# Shaping a minibinder against a thiol:disulfide interchange protein

The surface this binder covers is mostly loops, with a cysteine, a histidine and several aromatic side chains beside a stretch rich in glycine and alanine. It belongs to a thiol:disulfide interchange protein from Pseudomonadota.

Target sequence: MRTLKALLAAASLSFASHAGAQDIKDGRDYTVIATPQATEAPGKIEVVELFWYGCNHCFDFDPLLNKWLKNLPKDVVFRRIPAIFPNGSWAPGARIFYALEATGQLDKLHGEVFDAMHVDRYNLNDPKVLTAWLTKKGIDAQKFMDAYNSFAVQGKVQRSLQLTKGYGINGVPALIVQGKYMPATGAAGSYEDVLVVVDKLIAKVRAEQGKK

Starting binder, 67 residues: MREFVAERADGLRVYADYDEDGEIDYVDFKNPNYPNSSALFILSPENFETVEEMIEFVEEQLERRRR

This is the structural model for those sequences.
Amino acid sequence: MRTLKALLAAASLSFASHAGAQDIKDGRDYTVIATPQATEAPGKIEVVELFWYGCNHCFDFDPLLNKWLKNLPKDVVFRRIPAIFPNGSWAPGARIFYALEATGQLDKLHGEVFDAMHVDRYNLNDPKVLTAWLTKKGIDAQKFMDAYNSFAVQGKVQRSLQLTKGYGINGVPALIVQGKYMPATGAAGSYEDVLVVVDKLIAKVRAEQGKK
Amino acid sequence: MREFVAERADGLRVYADYDEDGEIDYVDFKNPNYPNSSALFILSPENFETVEEMIEFVEEQLERRRR
């Protein structure tokens, strides 16, 4: 799988004219974001996932995404952004994410939050339920909730709202390559195949930057 | 509160989730027979006026793929 993904990305650069018929197309496989967003990784290619912890499709996608991340090329960086739309109902999920980040718990607990909400059916958007769940996990709930209620986390939540708007997404999960390209809804049949489109978009960006 | 809205061709099921004021909070596109389909996602009503408009948006995306 690692080698196949790398060969597919490299193959788009080494194919003869006949093999190039596997190219991705604007409007079919991906769309171009109307106002490209700046990346946070100078000199690298940025891949962003926009997600919501309450979204069962994001939950189903996350294991596939984590598998894809194991073999990320050195010139690619990845980050997650919890999506927030103006009605605000997704904001508690974003606050959980940024508090996990602020307390150094994100790598350990990101998948556990999905499991708690979708397998165990806990409403972690309720702070009382969240506190009990953290305690059960052996996490310092007070330290977490201090971050959860902090101005630093609130600032990141507001930034998520602005990025959700700036990327112009209508729903989740969504993937953004270099703040510019988004795999189309229903692209490639399956989410595994969407990640193949992401690999091809990485190669497209690499070529646009004159990199080898 | 969740309301079942429709089952579309290919078994795509559409659910509308409403907030406490009775406004649409989001629309959920599900297919129990194809749980990994990239046509499955949560759609925000932010840029749409009706659930029908949201459904048509998704159907237009799927039709482009078939071309």
């Amino acid at each position: 799988m690692r080698t196949l993904k790398a060969l597919l990305a490299a193959a788009s650069l080494s194919f003869a004219s006949h093999a190039g018929a596997q190219d991705i197309k604007d409007g079919r496989d991906y769309t171009v974001i109307a106002t490209p967003q700046a990346t946070e990784a100078p000199g690298k290619i940025e891949v962003v996932e926009l997600f919501w912890y309450g979204c069962n499709h994001c939950f189903d996608f996350d294991p596939l995404l984590n598998k894809w991340l194991k073999n990320l090329p050195k010139d690619v960086v990845f980050r997650r952004i919890p999506a927030i739309f103006p009605n605000g109902s997704w904001a508690p999920g974003a606050r959980i994410f940024y508090a996990l980040e602020a307390t150094g718990q994100l790598d350990k607990l990101h998948g556990e939050v999905f499991d708690a909400m979708h397998v165990d059916r806990y409403n972690l958007n309720d702070p009382k339920v969240l506190t009990a769940w953290l305690t059960k996990k052996g996490i310092d709930a007070q330290k977490f909730m201090d971050a959860y209620n902090s101005f630093a986390v609130q600032g990141k939540v507001q930034r998520s709202l602005q990025l959700t708007k700036g990327y112009g997404i209508n729903g989740v999960p969504a993937l953004i390559v270099q703040g510019k390209y988004m795999p189309a809804t229903g692209a490639a049949g399956s989410y595994e195949d969407v990640l193949v489109v992401v690999d091809k978009l990485i190669a497209k960006v690499r070529a646009e930057q004159g990199k080898k | 509160m969740r309301e079942f809205v429709a089952e579309r061709a290919d078994g795509l099921r559409v659910y509308a989730d409403y907030d406490e004021d009775g406004e649409i909070d989001y629309v959920d596109f599900k297919n129990p027979n194809y749980p990994n389909s990239s046509a499955l996602f949560i759609l925000s009503p932010e840029n749409f006026e009706t659930v029908e408009e949201m459904i048509e948006f998704v159907e237009e995306q799927l039709e482009r793929r078939r071309r």

The binder's third strand meets target W52, H57, N87 and S89. The loop that follows runs past target C55, W90 and N170, and the binder's helix reaches target G27 and A187. All structures and outcomes here are computed predictions, unverified by measurement.

Each trial mutates the binder, building on the best design so far.

## The central loop and its neighbours

Trial 1 changes Y to V at position 26 and L to R at position 43. Association with the target is predicted to be strongly disfavored relative to the starting design. Binder Y26 lay against target W52, and binder L43 against target N170, but the variant cannot be placed reliably. Losing the ring or adding the charge could be responsible.

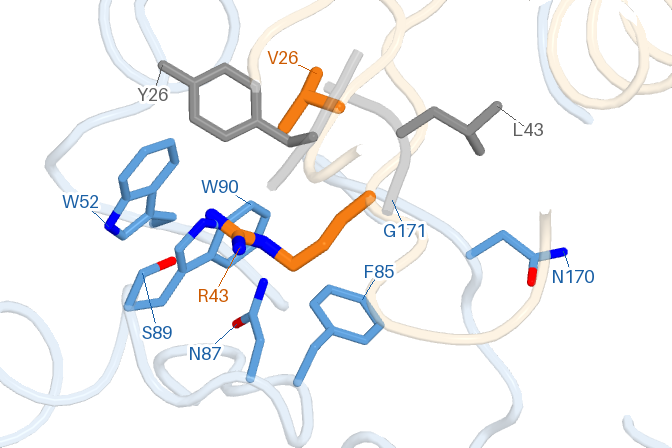
Y to V at position 26 and L to R at position 43, overlaid on the earlier pose near target W52 and N170, with old side chains gray, new ones orange and target residues blue. Each close-up shows one of several predicted models, with close polar atoms joined by dashes; the text follows the consensus of the predictions, so the two can differ.

Trial 2 changes I to V at position 42 and Q to L at position 61. Computed binding strength seems about level with the starting design, which is retained. The smaller valine keeps target C55, W90 and the backbone hydrogen bond with V172, while trading H57 for W52. Either residue at position 61 only grazes the target.

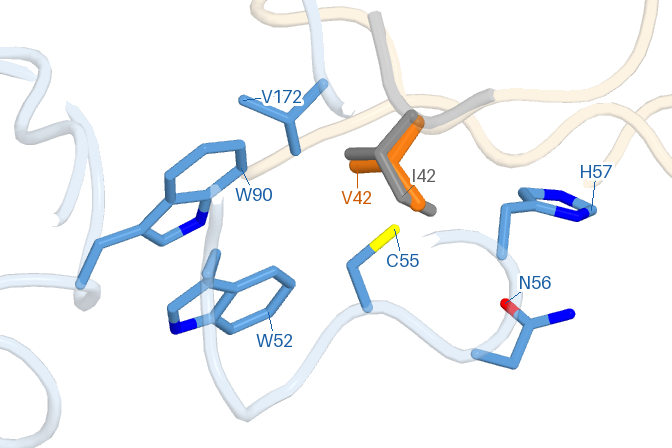
I to V at position 42, among target W52, C55, H57, W90 and V172.

Trial 3 changes L to K at position 40 and L to I at position 43. In silico, the pair should lower affinity sharply. Binder L40 rested on target H57, its backbone bonded to target Y191, and now no dependable arrangement emerges. Lysine may suit the histidine poorly, or isoleucine's branching near the backbone may disturb the loop.

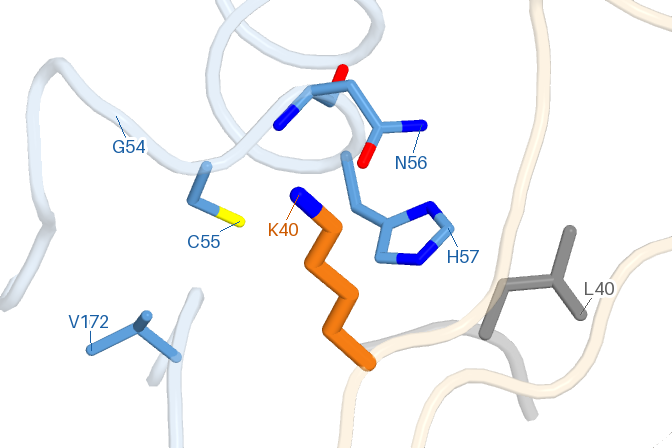
L to K at position 40, overlaid on the earlier pose near target C55 and H57.

Trial 4 changes F to Q at position 41 and S to I at position 44. The modelled interface is plausibly far less stable. Binder F41 touched target T185, while binder S44 met target F85 and paired backbones with N170. The variant's placement is uncertain; perhaps glutamine offers too little nonpolar surface, or isoleucine crowds that pairing.

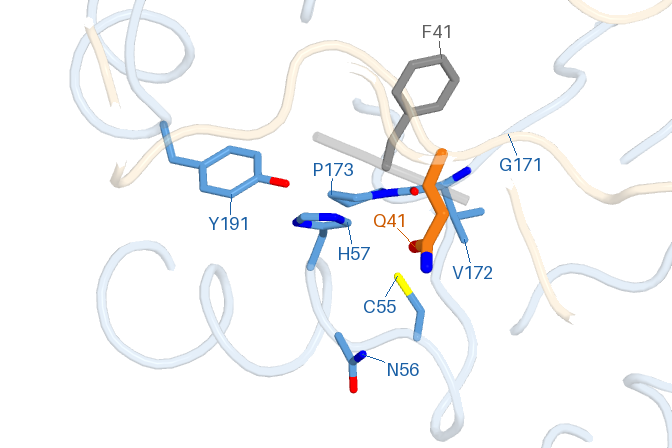
F to Q at position 41, with target H57, V172, P173 and Y191.

Trial 5 changes L to Y at position 40 and F to R at position 41. Predicted association is heavily disfavored relative to the starting design. The original hydrophobic pair covered target H57 and T185, whereas the variant finds no convincing fit. Both polar replacements for binder F41 accompany large losses, though neither is tested alone.

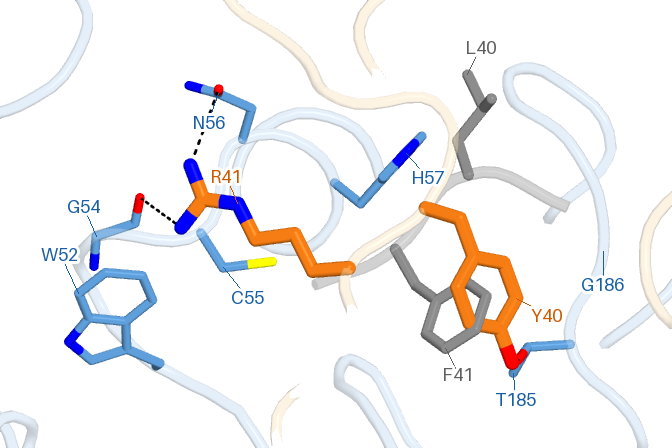
L to Y at position 40 and F to R at position 41, with target H57, T185 and G186.

## The helix and the edges of the interface

Trial 6 changes Y to R at position 34 and R to A at position 65. Predicted binding strength seems far higher, making this the best design so far. Neither residue at position 34 holds a steady target contact, and alanine sits against target A187 as arginine did. Binder I42 gains target W52, while binder S38 loses its backbone bond to target G186. A methyl group may suit the small, nonpolar A187 of the target, but the contacts explain little of so large a gain.

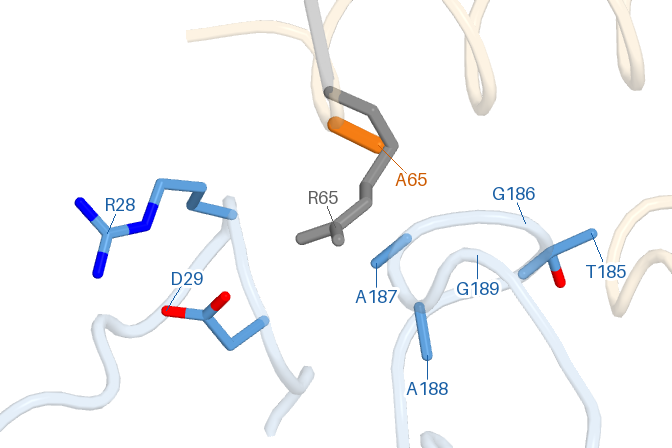
R to A at position 65, beside target G186, A187 and A188.

Trial 7 changes K to R at position 30 and E to D at position 46. In silico, affinity should hardly change, and neither mutation is kept. Both preserve charge. Position 30 still skims target N56 and H57, while the shorter acid keeps target F85 and exchanges P86 for contact and a hydrogen bond with N87.

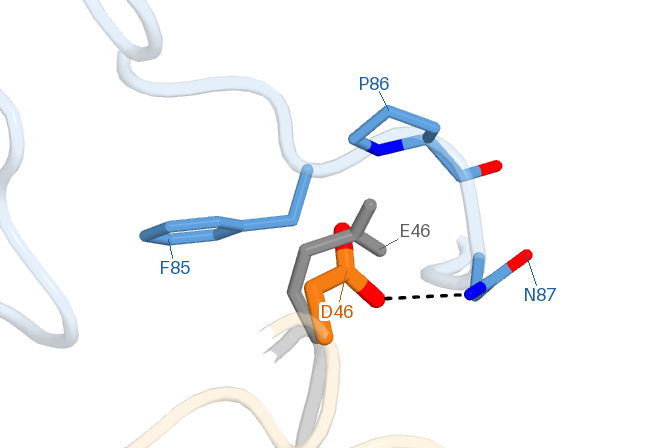
E to D at position 46, beside target F85, P86 and N87.

Trial 8 changes Q to Y at position 61 and R to E at position 64. The modelled interface is plausibly less stable than in the best design so far. Position 61 shifts from target T185 to A184, and position 64 only brushes target G27 and R28 before and after. The bulky ring or the reversed charge on an already glutamate-rich helix may be the cost.

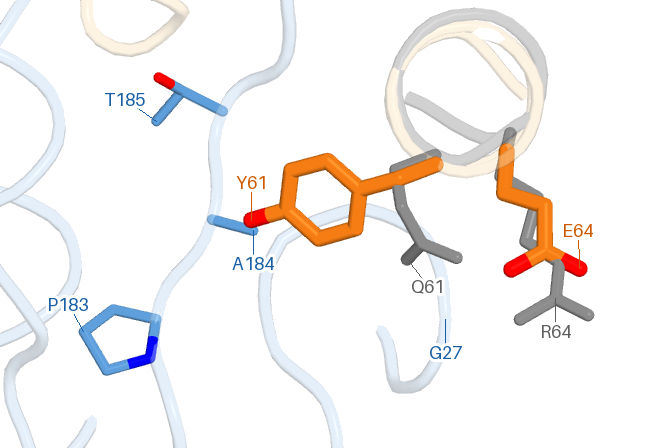
Q to Y at position 61 and R to E at position 64, with target G27, A184 and T185.

Trial 9 changes S to K at position 37 and L to R at position 62. Association is predicted to be favored over the best design so far, and both mutations carry forward. Lysine, like serine, scarcely reaches the target, and arginine keeps leucine's contact with target G186. Elsewhere, binder D25 gains hydrogen bonds to target N87 and W90, binder A39 meets target A188, and binder N36 and S38 lose contacts. The benefit may come from this resettling.

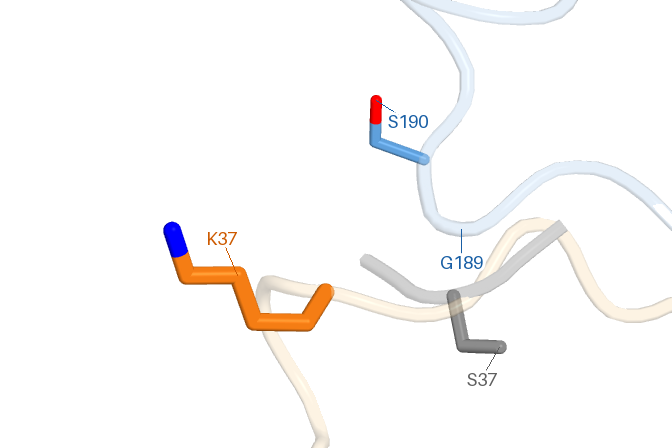
S to K at position 37, near target G189 and S190.

## The third strand and the adjoining loop

Trial 10 changes D to M at position 25 and K to Y at position 37. Computed binding strength seems far lower than for the best design so far. Binder D25 hydrogen-bonded to target N87, S89 and W90, and the variant has no trustworthy placement. Methionine cannot reproduce a carboxylate's bonding, which is a likely cause.

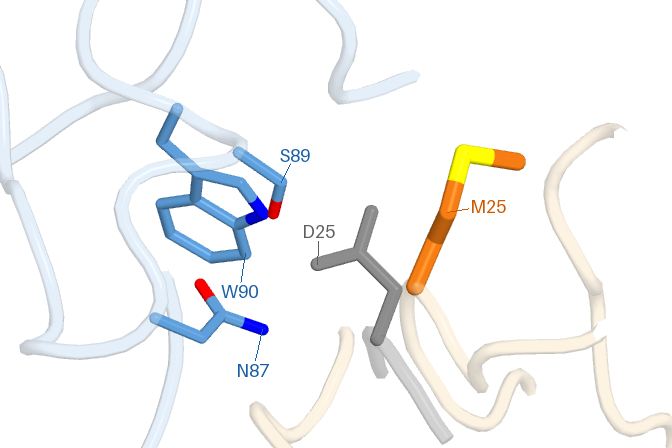
D to M at position 25, with target N87, S89 and W90.

Trial 11 changes D to Y at position 25 and R to Y at position 67. In silico, these mutations should greatly lower affinity. Tyrosine merely grazes the target residues that aspartate bonded to, while position 67 stays at the fringe of target R28. This again suggests that the lost polar bonds matter.

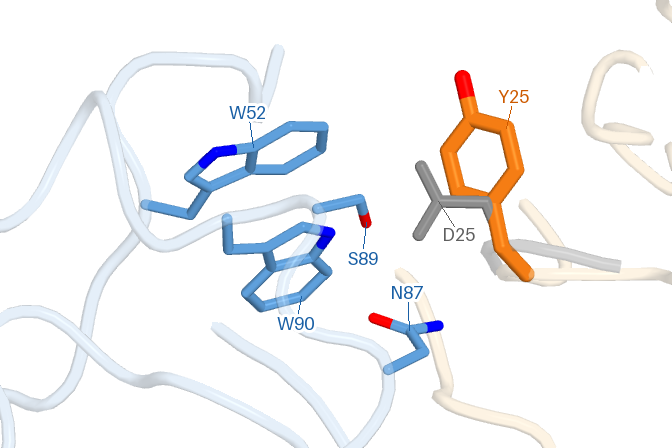
D to Y at position 25, beside target W52, N87, S89 and W90.

Trial 12 changes L to H at position 40 and L to E at position 43. The predicted interface is plausibly much less stable, with no well-defined arrangement. Binder L40 bonded to target Y191 through its backbone, and binder L43 lay against target N170. Polar replacements may remove packing that holds the loop in shape.

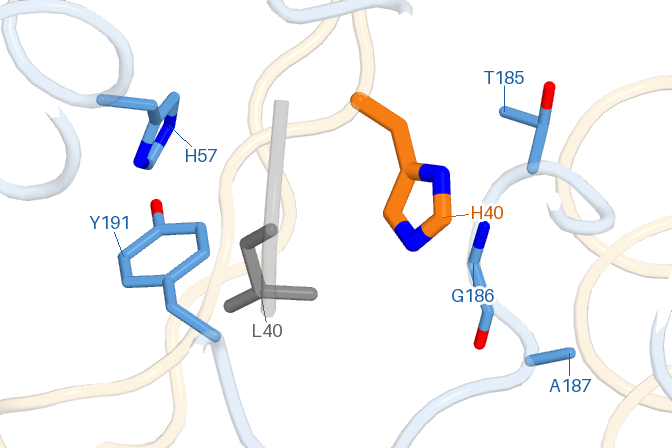
L to H at position 40, overlaid on the earlier pose near target H57 and Y191.

Trial 13 changes D to I at position 25 and K to Y at position 30. Modelled association is strongly disfavored relative to the best design so far. Isoleucine touches target W52 and bonds to W90 through its backbone, apparently a poor exchange for aspartate's side-chain bonds. Position 30 loses its faint contacts, and binder F29 loses its backbone bond to target H57.

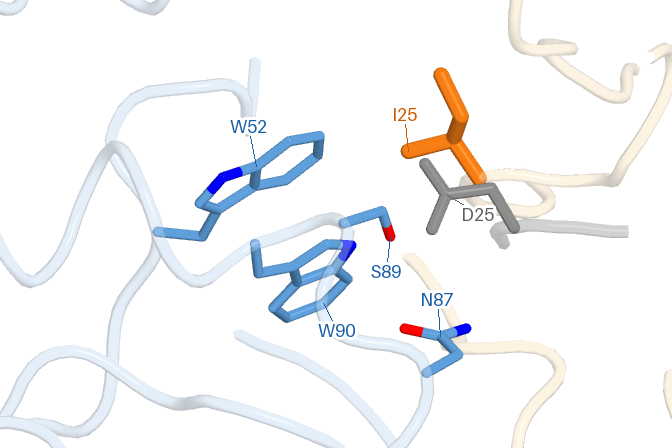
D to I at position 25, with target W52, N87, S89 and W90.

Trial 14 changes F to V at position 29 and L to M at position 43. Predicted binding strength seems much lower than for the best design so far. Valine preserves the backbone bond to target H57, but methionine only brushes target N170 and G171. Binder D25, A39 and F41 also lose contacts, suggesting a wider loosening that either mutation could cause.

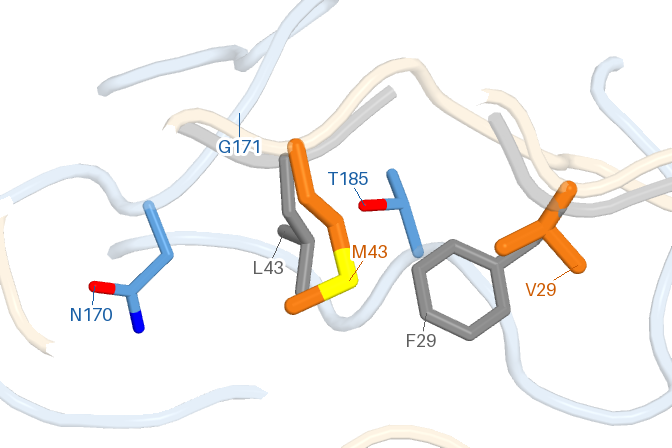
F to V at position 29 and L to M at position 43, with target N170, G171 and T185.

Trial 15 changes I to V at position 42 and E to Y at position 46. In silico, the pair should raise affinity, and both are kept. Valine gives up packing against target W52 and V172 but retains C55, W90 and the backbone bond to V172. Where glutamate touched target P86, tyrosine spans F85, P86 and N87. Binder D25 trades its bonds to target N87 and W90 for one to the S89 backbone. An aromatic ring suits phenylalanine and proline, and valine came with no gain in trial 2, so tyrosine may contribute more, though no variant isolates it.

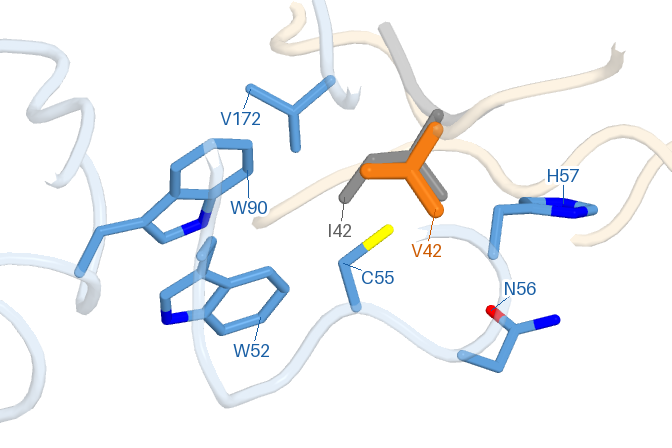
I to V at position 42, with target W52, C55, W90 and V172.

Trial 16 changes D to Y at position 25 and F to Q at position 29. The computed interface is plausibly far less stable than in the best design so far. Binder D25 bonded to target S89 and the backbone of binder F29 to target H57, but the variant cannot be positioned with confidence. Tyrosine may fit the polar site poorly, and glutamine may weaken the strand's packing.

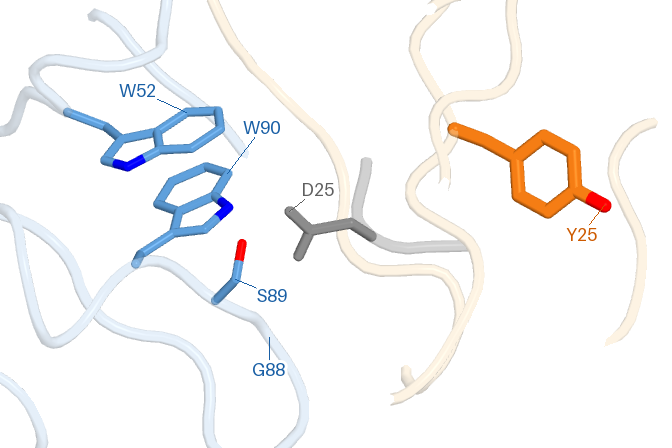
D to Y at position 25, overlaid on the earlier pose near target W52, S89 and W90.

## The whole interface

The best design overall comes from trial 15 and is predicted to bind far better than the start. It carries Y to R at position 34, S to K at 37, I to V at 42, E to Y at 46, L to R at 62 and R to A at 65.

Final binder: MREFVAERADGLRVYADYDEDGEIDYVDFKNPNRPNKSALFVLSPYNFETVEEMIEFVEEQRERARR

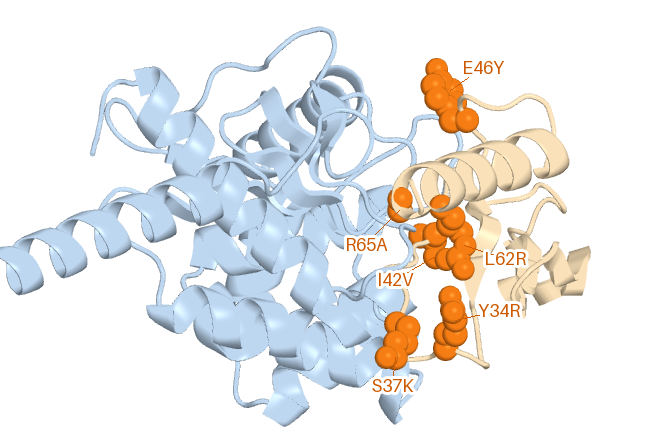
The final complex, with the target pale blue, the binder pale orange and side chains that differ from the start as orange spheres.

Because mutations come in pairs, preferences at single positions remain inferences. The predictions favor a binder loop that pairs backbones with target V172 and N170, with valine or isoleucine at binder position 42 over target C55 and W90. They favor aspartate at position 25 for hydrogen bonding around target S89, and an aromatic ring at 46 against target F85 and P86. On the helix, the favored designs place arginine at 62 by target G186 and a small alanine at 65 by target A187.

The predictions argue against hydrophobic or aromatic replacements for binder D25, and against polar or charged ones for binder L40, F41 and L43. They also favor retaining binder Y26, F29 and the small S44, and leucine itself at position 43, where even isoleucine and methionine accompany large predicted losses.